Biochemist: The target is a bacterial stress responsive alpha-beta barrel domain-containing protein: MIKHIVWWTLKEEAEGATAAENAEKMIRMLRELDGRIPSLMAIEASSAIAATTTEQVDVILQTVHASAEDLQAYAEHPEHVKCVGFIKAVVSGRKAIDYEV

The starting nanobody, numbered sequentially, is: EVQLVESGGGLVQAGGSLRLSCAASGRTSSLRFVGWFRQAPGKERTFVARIEWSDGTTYYADSVKGRFTISRDNAKNTVYLQMNSLKPEDTAIYYCAAKDKKNPLSEGFYWGQGTQVTVSS

Structure prediction before any mutation:
């Protein structure tokens, strides 16, 4: 299985809202993907970033897929694509890692 | 904590049908879903079908939609994959997998041993 981990920094203001408001919207949109994308086996998203964190992070996402092929199917799925426009409009940075589990 | 045992694999001619079974035992009340995955020779394991444990909602990969049916027998804690209109491309090892709802991430996955399905032309 592949675990896909993404974290973002958000713009201070974007789409008529603060970073905190946009983080809540992102997390809601991401959580709603659960059960809508066949190749998405598990998903968790949070903005409750602990003070022990050494990176600048506003939102973290974790997903699980059977393989890299299924991760690609998730990335291309219409429900995921619906989220991408808003996410790109509100983020200032993105990092990702994929690892086998 | 959860154990999965697949059965029903074998050799079948193209256009034929086969029914796979996955018997679940242990703490099955904590499951979120049970599903089927397959690994063709030289390929990665890919999703085939799953059934949500709470409400019976089903999901299918596009390549099997309309040909395969996943179902559940609650009394036997058994999940079935009815495979119709089989093609040589369906040849693979089929794995039953289960997801524990108490662990939202990768740690709550359980896998069976796999059963071979071979579709001859």
């Amino acid at each position: 299985m592949i675990k896909h981990i993404v974290w973002w920094t958000l713009k201070e203001e974007a789409e008529g809202a603060t970073a905190a408001e946009n983080a809540e919207k992102m997390i809601r949109m991401l959580r709603e993907l659960d059960g809508r994308i066949p190749s998405l086996m598990a998903i968790e998203a949070s903005s409750a970033i602990a003070a022990t964190t050494t990176e600048q992070v506003d939102v973290i996402l974790q997903t699980v897929h059977a393989s890299a092929e299924d991760l690609q199917a998730y990335a291309e799925h219409p429900e995921h694509v619906k989220c991408v426009g808003f996410i790109k409009a509100v983020v200032s940075g993105r990092k990702a890692i994929d690892y086998e589990v | 904590e959860v154990q999965l045992v697949e059965s029903g694999g074998g050799l079948v001619q193209a256009g034929g049908s086969l029914r796979l079974s996955c018997a679940a035992s242990g703490r099955t009340s904590s499951l979120r879903f049970v599903g089927w995955f397959r690994q063709a020779p030289g390929k990665e394991r890919t999703f085939v079908a799953r059934i949500e444990w709470s409400d019976g909602t089903t999901y299918y990969a596009d390549s099997v939609k309309g040909r395969f049916t996943i179902s559940r027998d609650n009394a036997k804690n058994t999940v079935y994959l009815q495979m119709n209109s089989l093609k040589p491309e369906d040849t693979a090892i089929y794995y039953c997998a289960a997801k524990d709802k108490k662990n939202p991430l990768s740690e709550g996955f359980y896998w069976g041993q796999g059963t071979q399905v071979t579709v001859s032309s």

Structural biologist: Every effect and structure here comes from a computed prediction of the interface, not from measurement.

Biochemist: What does F33L in the binder's CDR1 do?

Structural biologist: Its predicted effect is negative. The phenylalanine only grazes target M41, yet with leucine the binder has no reliable placement. So light a contact doesn't readily explain that.

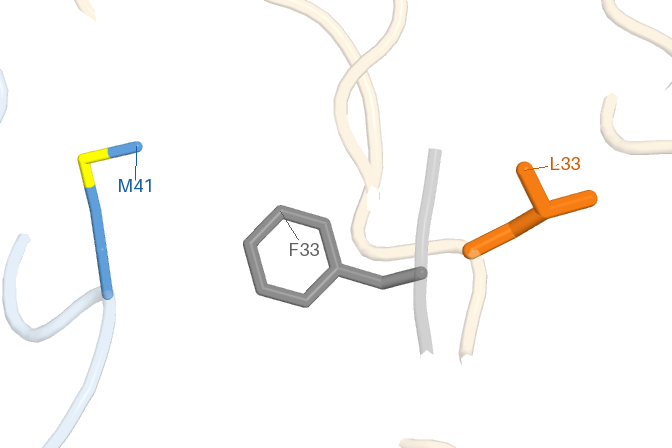
F33L beside target M41, with the old side chain gray, the new one orange and the target blue. These views use one predicted model apiece and draw its polar contacts as dashes; the discussion ignores those that don't recur across predictions.

Biochemist: And K99E, in CDR3?

Structural biologist: Also negative in the prediction. Lysine just brushes target A42, and the glutamate mutant cannot be placed with confidence. Reversing the charge may be unfavorable near a strand carrying target E44.

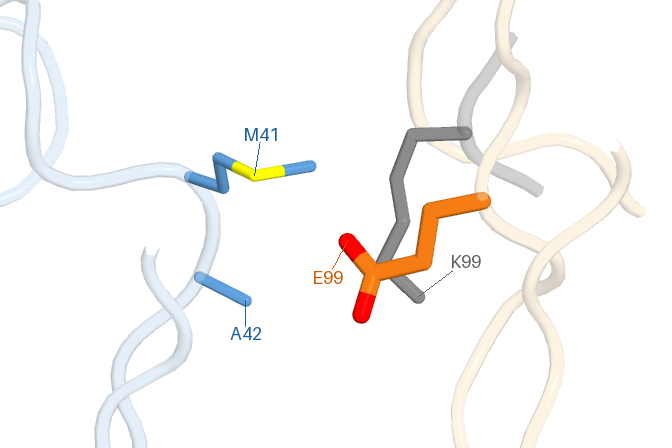
K99E with target M41 and A42.

Biochemist: What about R32K/S106D, in CDR1 and CDR3?

Structural biologist: The predicted effect is positive, and this mutant becomes the current lead. Lysine keeps arginine's salt bridge to target D34. Aspartate lies against target V64 and V101, as serine does, and adds a salt bridge to target K3. Binder Y59, L105 and W111 also gain packing. The new charge pair plausibly helps, though neither edit is tested alone.

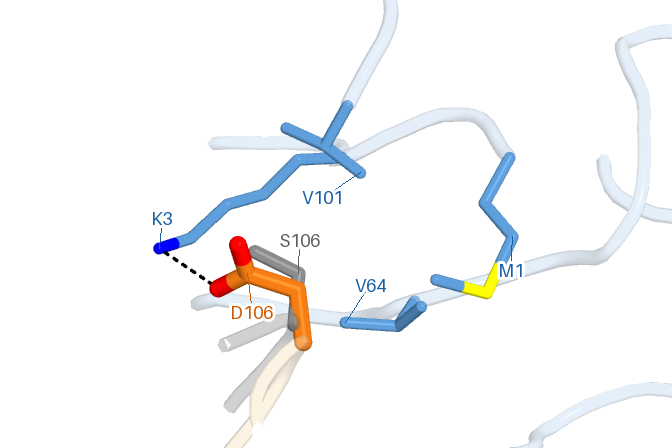
S106D with target M1, K3, V64 and V101.

Biochemist: How does K99T/P104R in CDR3 compare with that lead?

Structural biologist: It has a negative predicted effect. Both positions only skim the target before and after, but binder L105 loses target K3, and binder D106 loses target V64 and V101. Replacing a rigid proline might shift the loop, although either edit could be responsible.

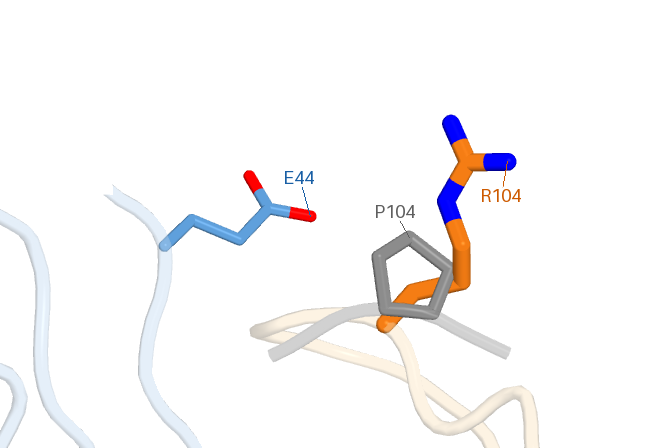
P104R with target E44.

Biochemist: What happens with D106M?

Structural biologist: The effect is predicted to be negative. Methionine still rests against target V64 and V101 and touches K3, but cannot form the salt bridge. Binder W111 also loses target M41. This suggests that the charge at 106 contributes something packing cannot replace.

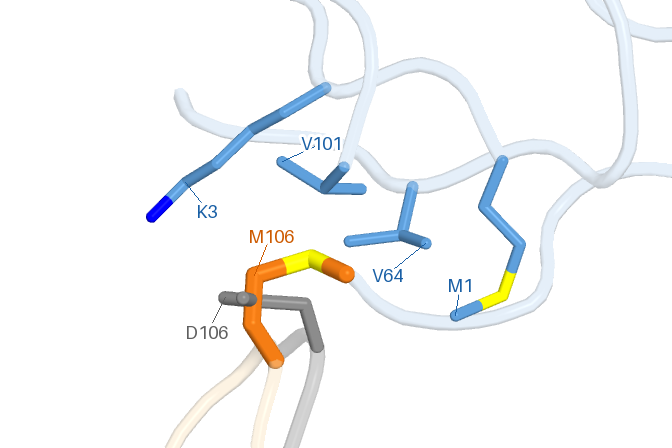
D106M among target M1, K3, V64 and V101.

Biochemist: And R50Y, in CDR2?

Structural biologist: A large negative effect is predicted. Arginine hydrogen-bonds to the backbone of target P38 and L40, while the tyrosine mutant has no dependable docking. A stiff ring probably cannot reproduce arginine's reach toward that loop's carbonyls.

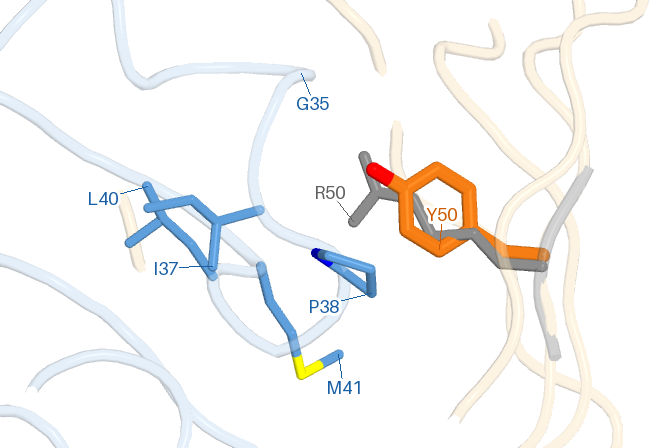
R50Y with target G35, I37, P38, L40 and M41.

Biochemist: What comes of K99F/L105S in CDR3?

Structural biologist: The predicted effect is strongly negative. Lysine sits lightly by target M41 and A42, whereas leucine covers target K3, I43, E44, Q62 and V64. The mutant's placement is uncertain, so lost packing at 105 cannot be separated from added bulk at 99.

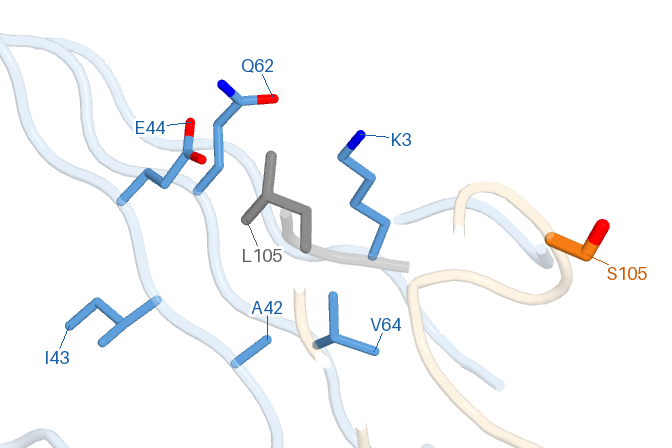
L105S overlaid on the current lead's pose, with target K3, A42, I43, E44, Q62 and V64.

Biochemist: And N103L, in the same loop?

Structural biologist: Here the predicted effect is positive, so N103L joins R32K/S106D in the current lead. Neither asparagine nor leucine makes a consistent contact with the target, which leaves the gain unexplained.

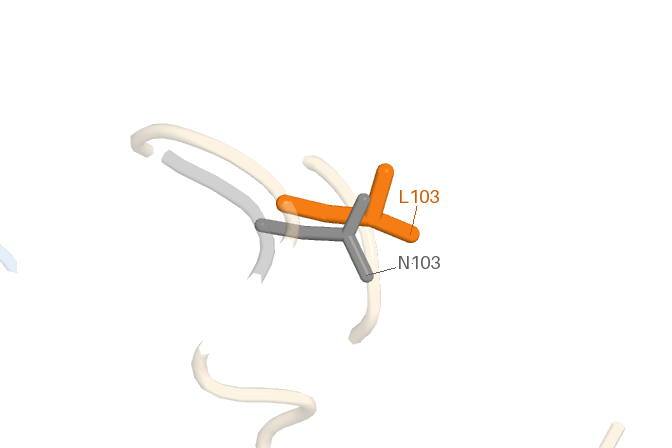
N103L, with no target residue near enough to draw.

Biochemist: What does F109Y in CDR3 do?

Structural biologist: Its predicted effect is large and negative. Phenylalanine sits on a hydrophobic patch formed by target M1, M41 and V64. Tyrosine keeps the methionines and hydrogen-bonds to the M41 backbone, but loses V64. Binder F33, R50 and Y59 lose contacts too, so accommodating the hydroxyl may disturb the wider interface.

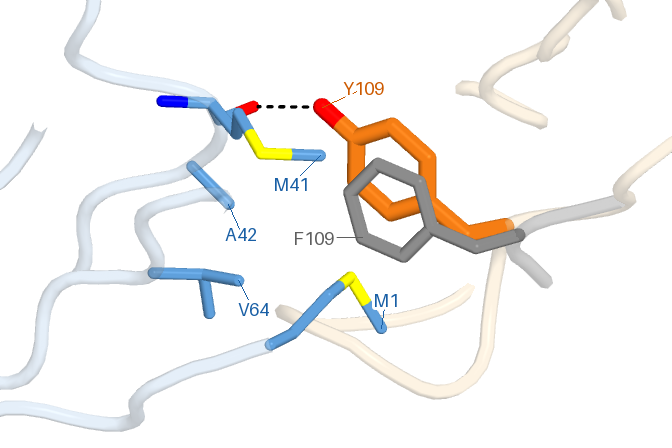
F109Y with target M1, M41, A42 and V64.

Biochemist: And F109R?

Structural biologist: Again the prediction is strongly negative. No trustworthy arrangement of the complex emerges. Arginine would bring a charge onto the nonpolar patch that phenylalanine covers, probably shedding water with little compensation.

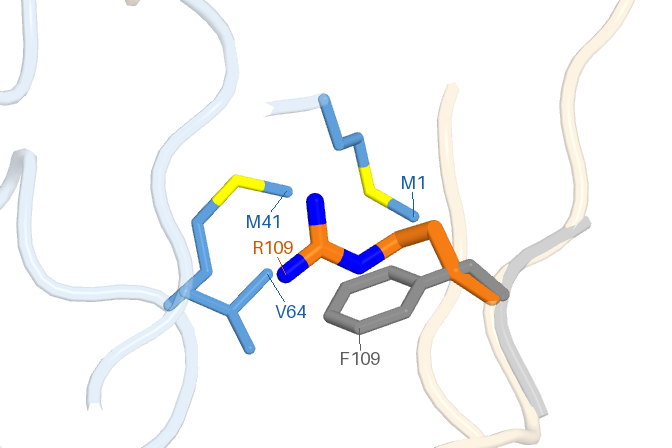
F109R overlaid on the current lead's pose, with target M1, M41 and V64.

Biochemist: How does L105N fare?

Structural biologist: It comes out negative in the prediction. Asparagine stays against target K3, but trades leucine's packing on target I43, E44 and Q62 for hydrogen bonds to E44. Binder D106 gains packing on target K3 and loses V64. The polar bonds apparently don't repay the altered fit.

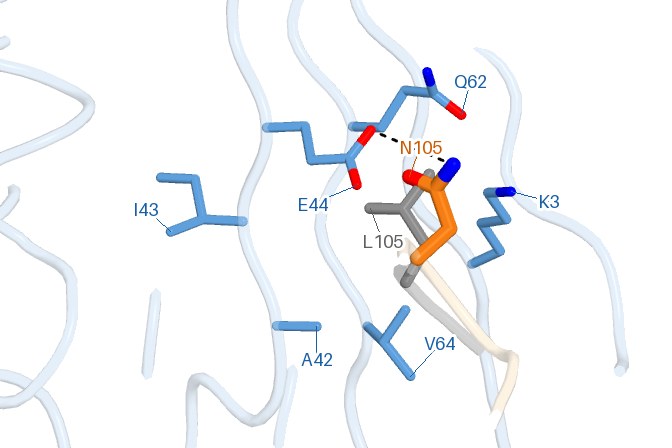
L105N with target K3, A42, I43, E44, Q62 and V64.

Biochemist: What about R50G in CDR2?

Structural biologist: That has a strongly negative predicted effect. Glycine removes the side chain that hydrogen-bonds to the backbone of target L40, and the binder's position becomes uncertain. Together with R50Y, this points to arginine as an anchor.

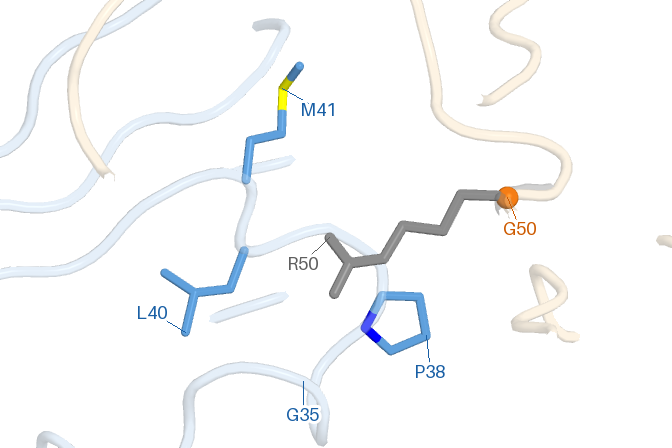
R50G overlaid on the current lead's pose, with target G35, P38, L40 and M41.

Biochemist: And F33I in CDR1?

Structural biologist: The predicted effect is negative by a wide margin. In the current lead, phenylalanine leans on target M41, while isoleucine finds no lasting contact. Binder K32 loses its salt bridge to target D34, and binder F109 loses target V64. Given F33L as well, an aromatic ring seems to matter here.

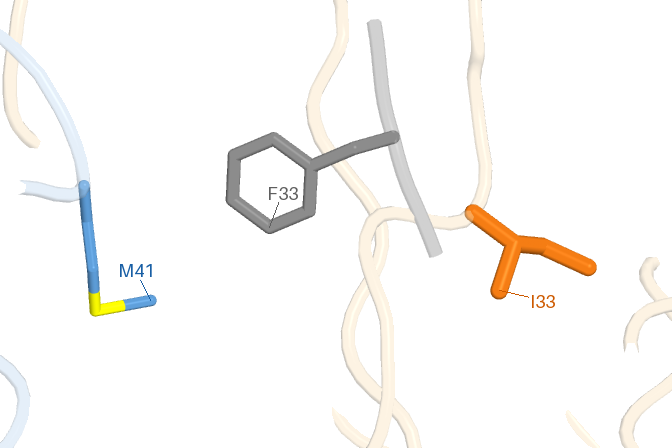
F33I beside target M41.

Biochemist: What does F33Y give?

Structural biologist: An essentially neutral predicted effect, so the lead keeps F33. Tyrosine exchanges packing on target M41 for a hydrogen bond to its backbone, while binder Y59 and F109 lose target P38 and V64, respectively. That tolerance fits a preference for a ring.

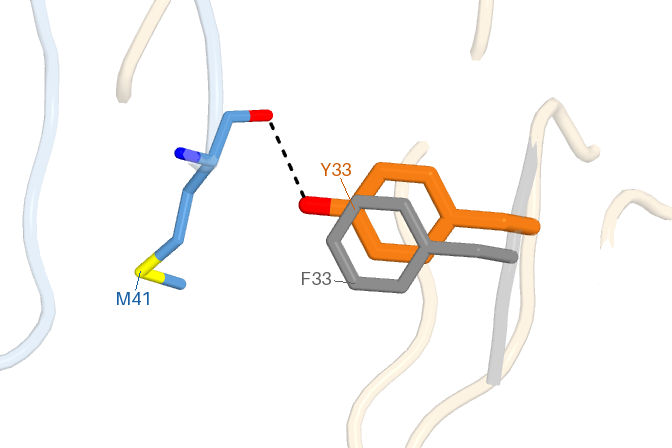
F33Y beside target M41.

Biochemist: And D106E in CDR3?

Structural biologist: The prediction is about unchanged, and aspartate stays. Glutamate preserves the salt bridge to target K3 and the packing on V64 and V101, though binder L105 loses target K3. Charge appears more important than length.

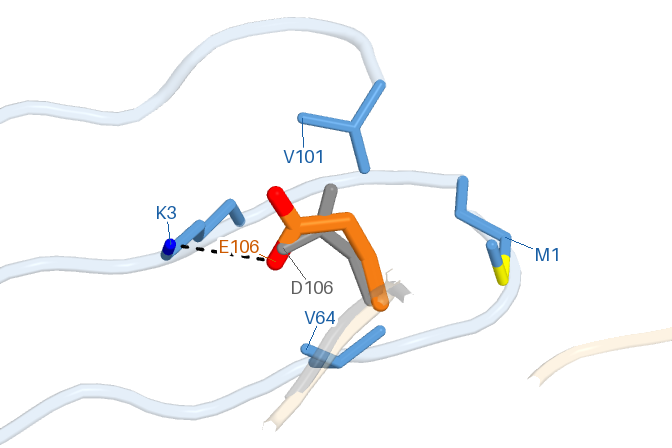
D106E with target M1, K3, V64 and V101.

Biochemist: What about Y59R/L105K, across CDR2 and CDR3?

Structural biologist: The pair has a large negative predicted effect. Tyrosine hydrogen-bonds to the backbone of target G35 and lies against G35 and P38, while leucine contacts target K3, I43, E44 and Q62. The mutant has no reliable placement. Lysine might repel target K3, but the edits aren't separated.

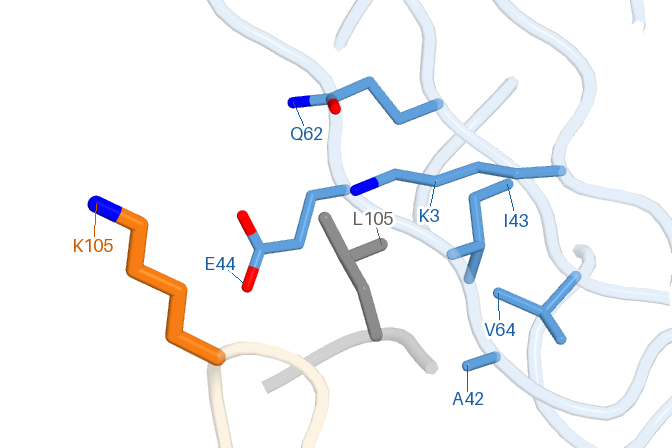
L105K overlaid on the current lead's pose, with target K3, A42, I43, E44, Q62 and V64.

Biochemist: How does F109I fare?

Structural biologist: Its predicted effect is strongly positive, making this mutant the current lead. Isoleucine covers target M1, M41 and V64, just as phenylalanine does. Binder R50 gains packing on target P38, and binder K99 and L105 on target A42, although L105 loses target K3. A smaller, branched, still nonpolar side chain may let the surfaces settle together better.

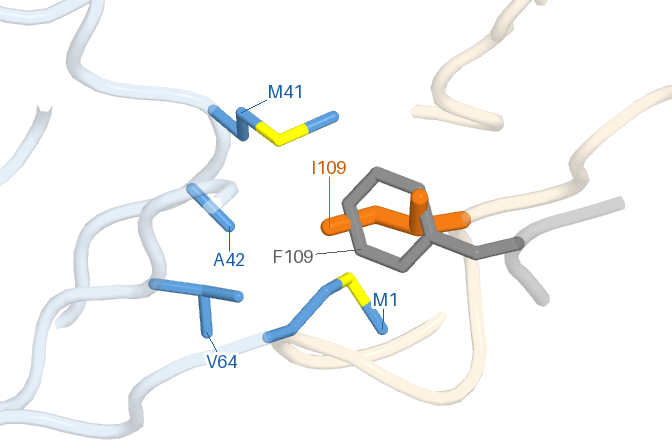
F109I with target M1, M41, A42 and V64.

Biochemist: And K32N in CDR1?

Structural biologist: The predicted effect is about neutral, so lysine stays. In this lead it only brushes target D34 and G35, while asparagine hydrogen-bonds to D34. A positive charge seems dispensable here.

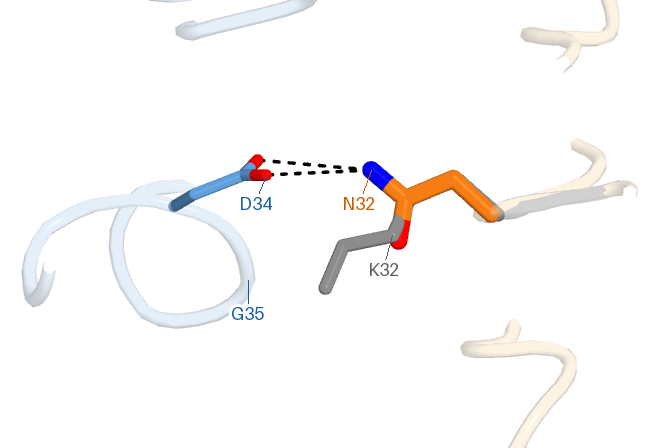
K32N with target D34 and G35.

Biochemist: What does Y59Q/L105G do?

Structural biologist: Little change is predicted, and the lead stands. Glutamine keeps the hydrogen bond to target G35 and packing on P38, but not tyrosine's packing on G35 and R36. Glycine gives up leucine's packing on target A42, I43, E44, Q62 and V64, instead bonding to E44 through its own backbone. Binder K99 loses target A42. Flexibility may compensate, or one edit may offset the other.

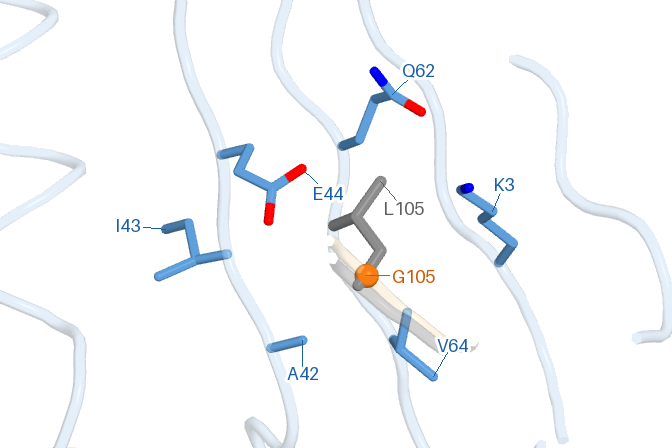
L105G with target K3, A42, I43, E44, Q62 and V64.

Biochemist: Which design is best overall?

Structural biologist: R32K/N103L/S106D/F109I, with a confidently modelled interface and a large positive predicted effect over the start: EVQLVESGGGLVQAGGSLRLSCAASGRTSSLKFVGWFRQAPGKERTFVARIEWSDGTTYYADSVKGRFTISRDNAKNTVYLQMNSLKPEDTAIYYCAAKDKKLPLDEGIYWGQGTQVTVSS

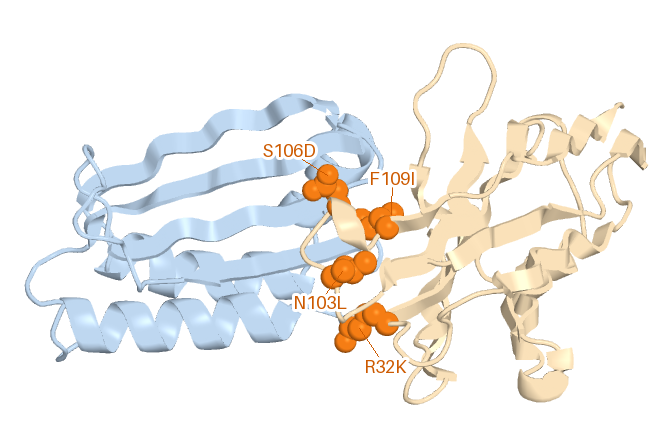
The final complex, with the target pale blue, the binder pale orange and side chains that differ from the start as orange spheres.

Biochemist: So what does this target want from a binder?

Structural biologist: The predictions favor a compact hydrophobic residue at binder 109 against target M1, M41 and V64, and an acid at 106 to pair with target K3. They also favor arginine at 50 for the backbone of target P38 and L40, and an aromatic ring at 33 beside target M41. Leucine at 103 is favored for no evident contact reason.

The binder's framework, left unedited, supplies much of the remaining interface. Its F37 and W111 meet target M41 and A66, and its residues 44 to 47 run along target S67 to D70.

Binder position 32 takes lysine or asparagine. Tyrosine at 59 and leucine at 105 fit well, but glutamine and glycine together do about equally well alongside I109, so bulk there isn't essential.

The predictions argue against a hydroxyl or positive charge at 109, aliphatic residues at 33, losing R50 or the acid at 106, glutamate at 99 and asparagine at 105. A new hydrogen bond alone is no assurance of better predicted binding.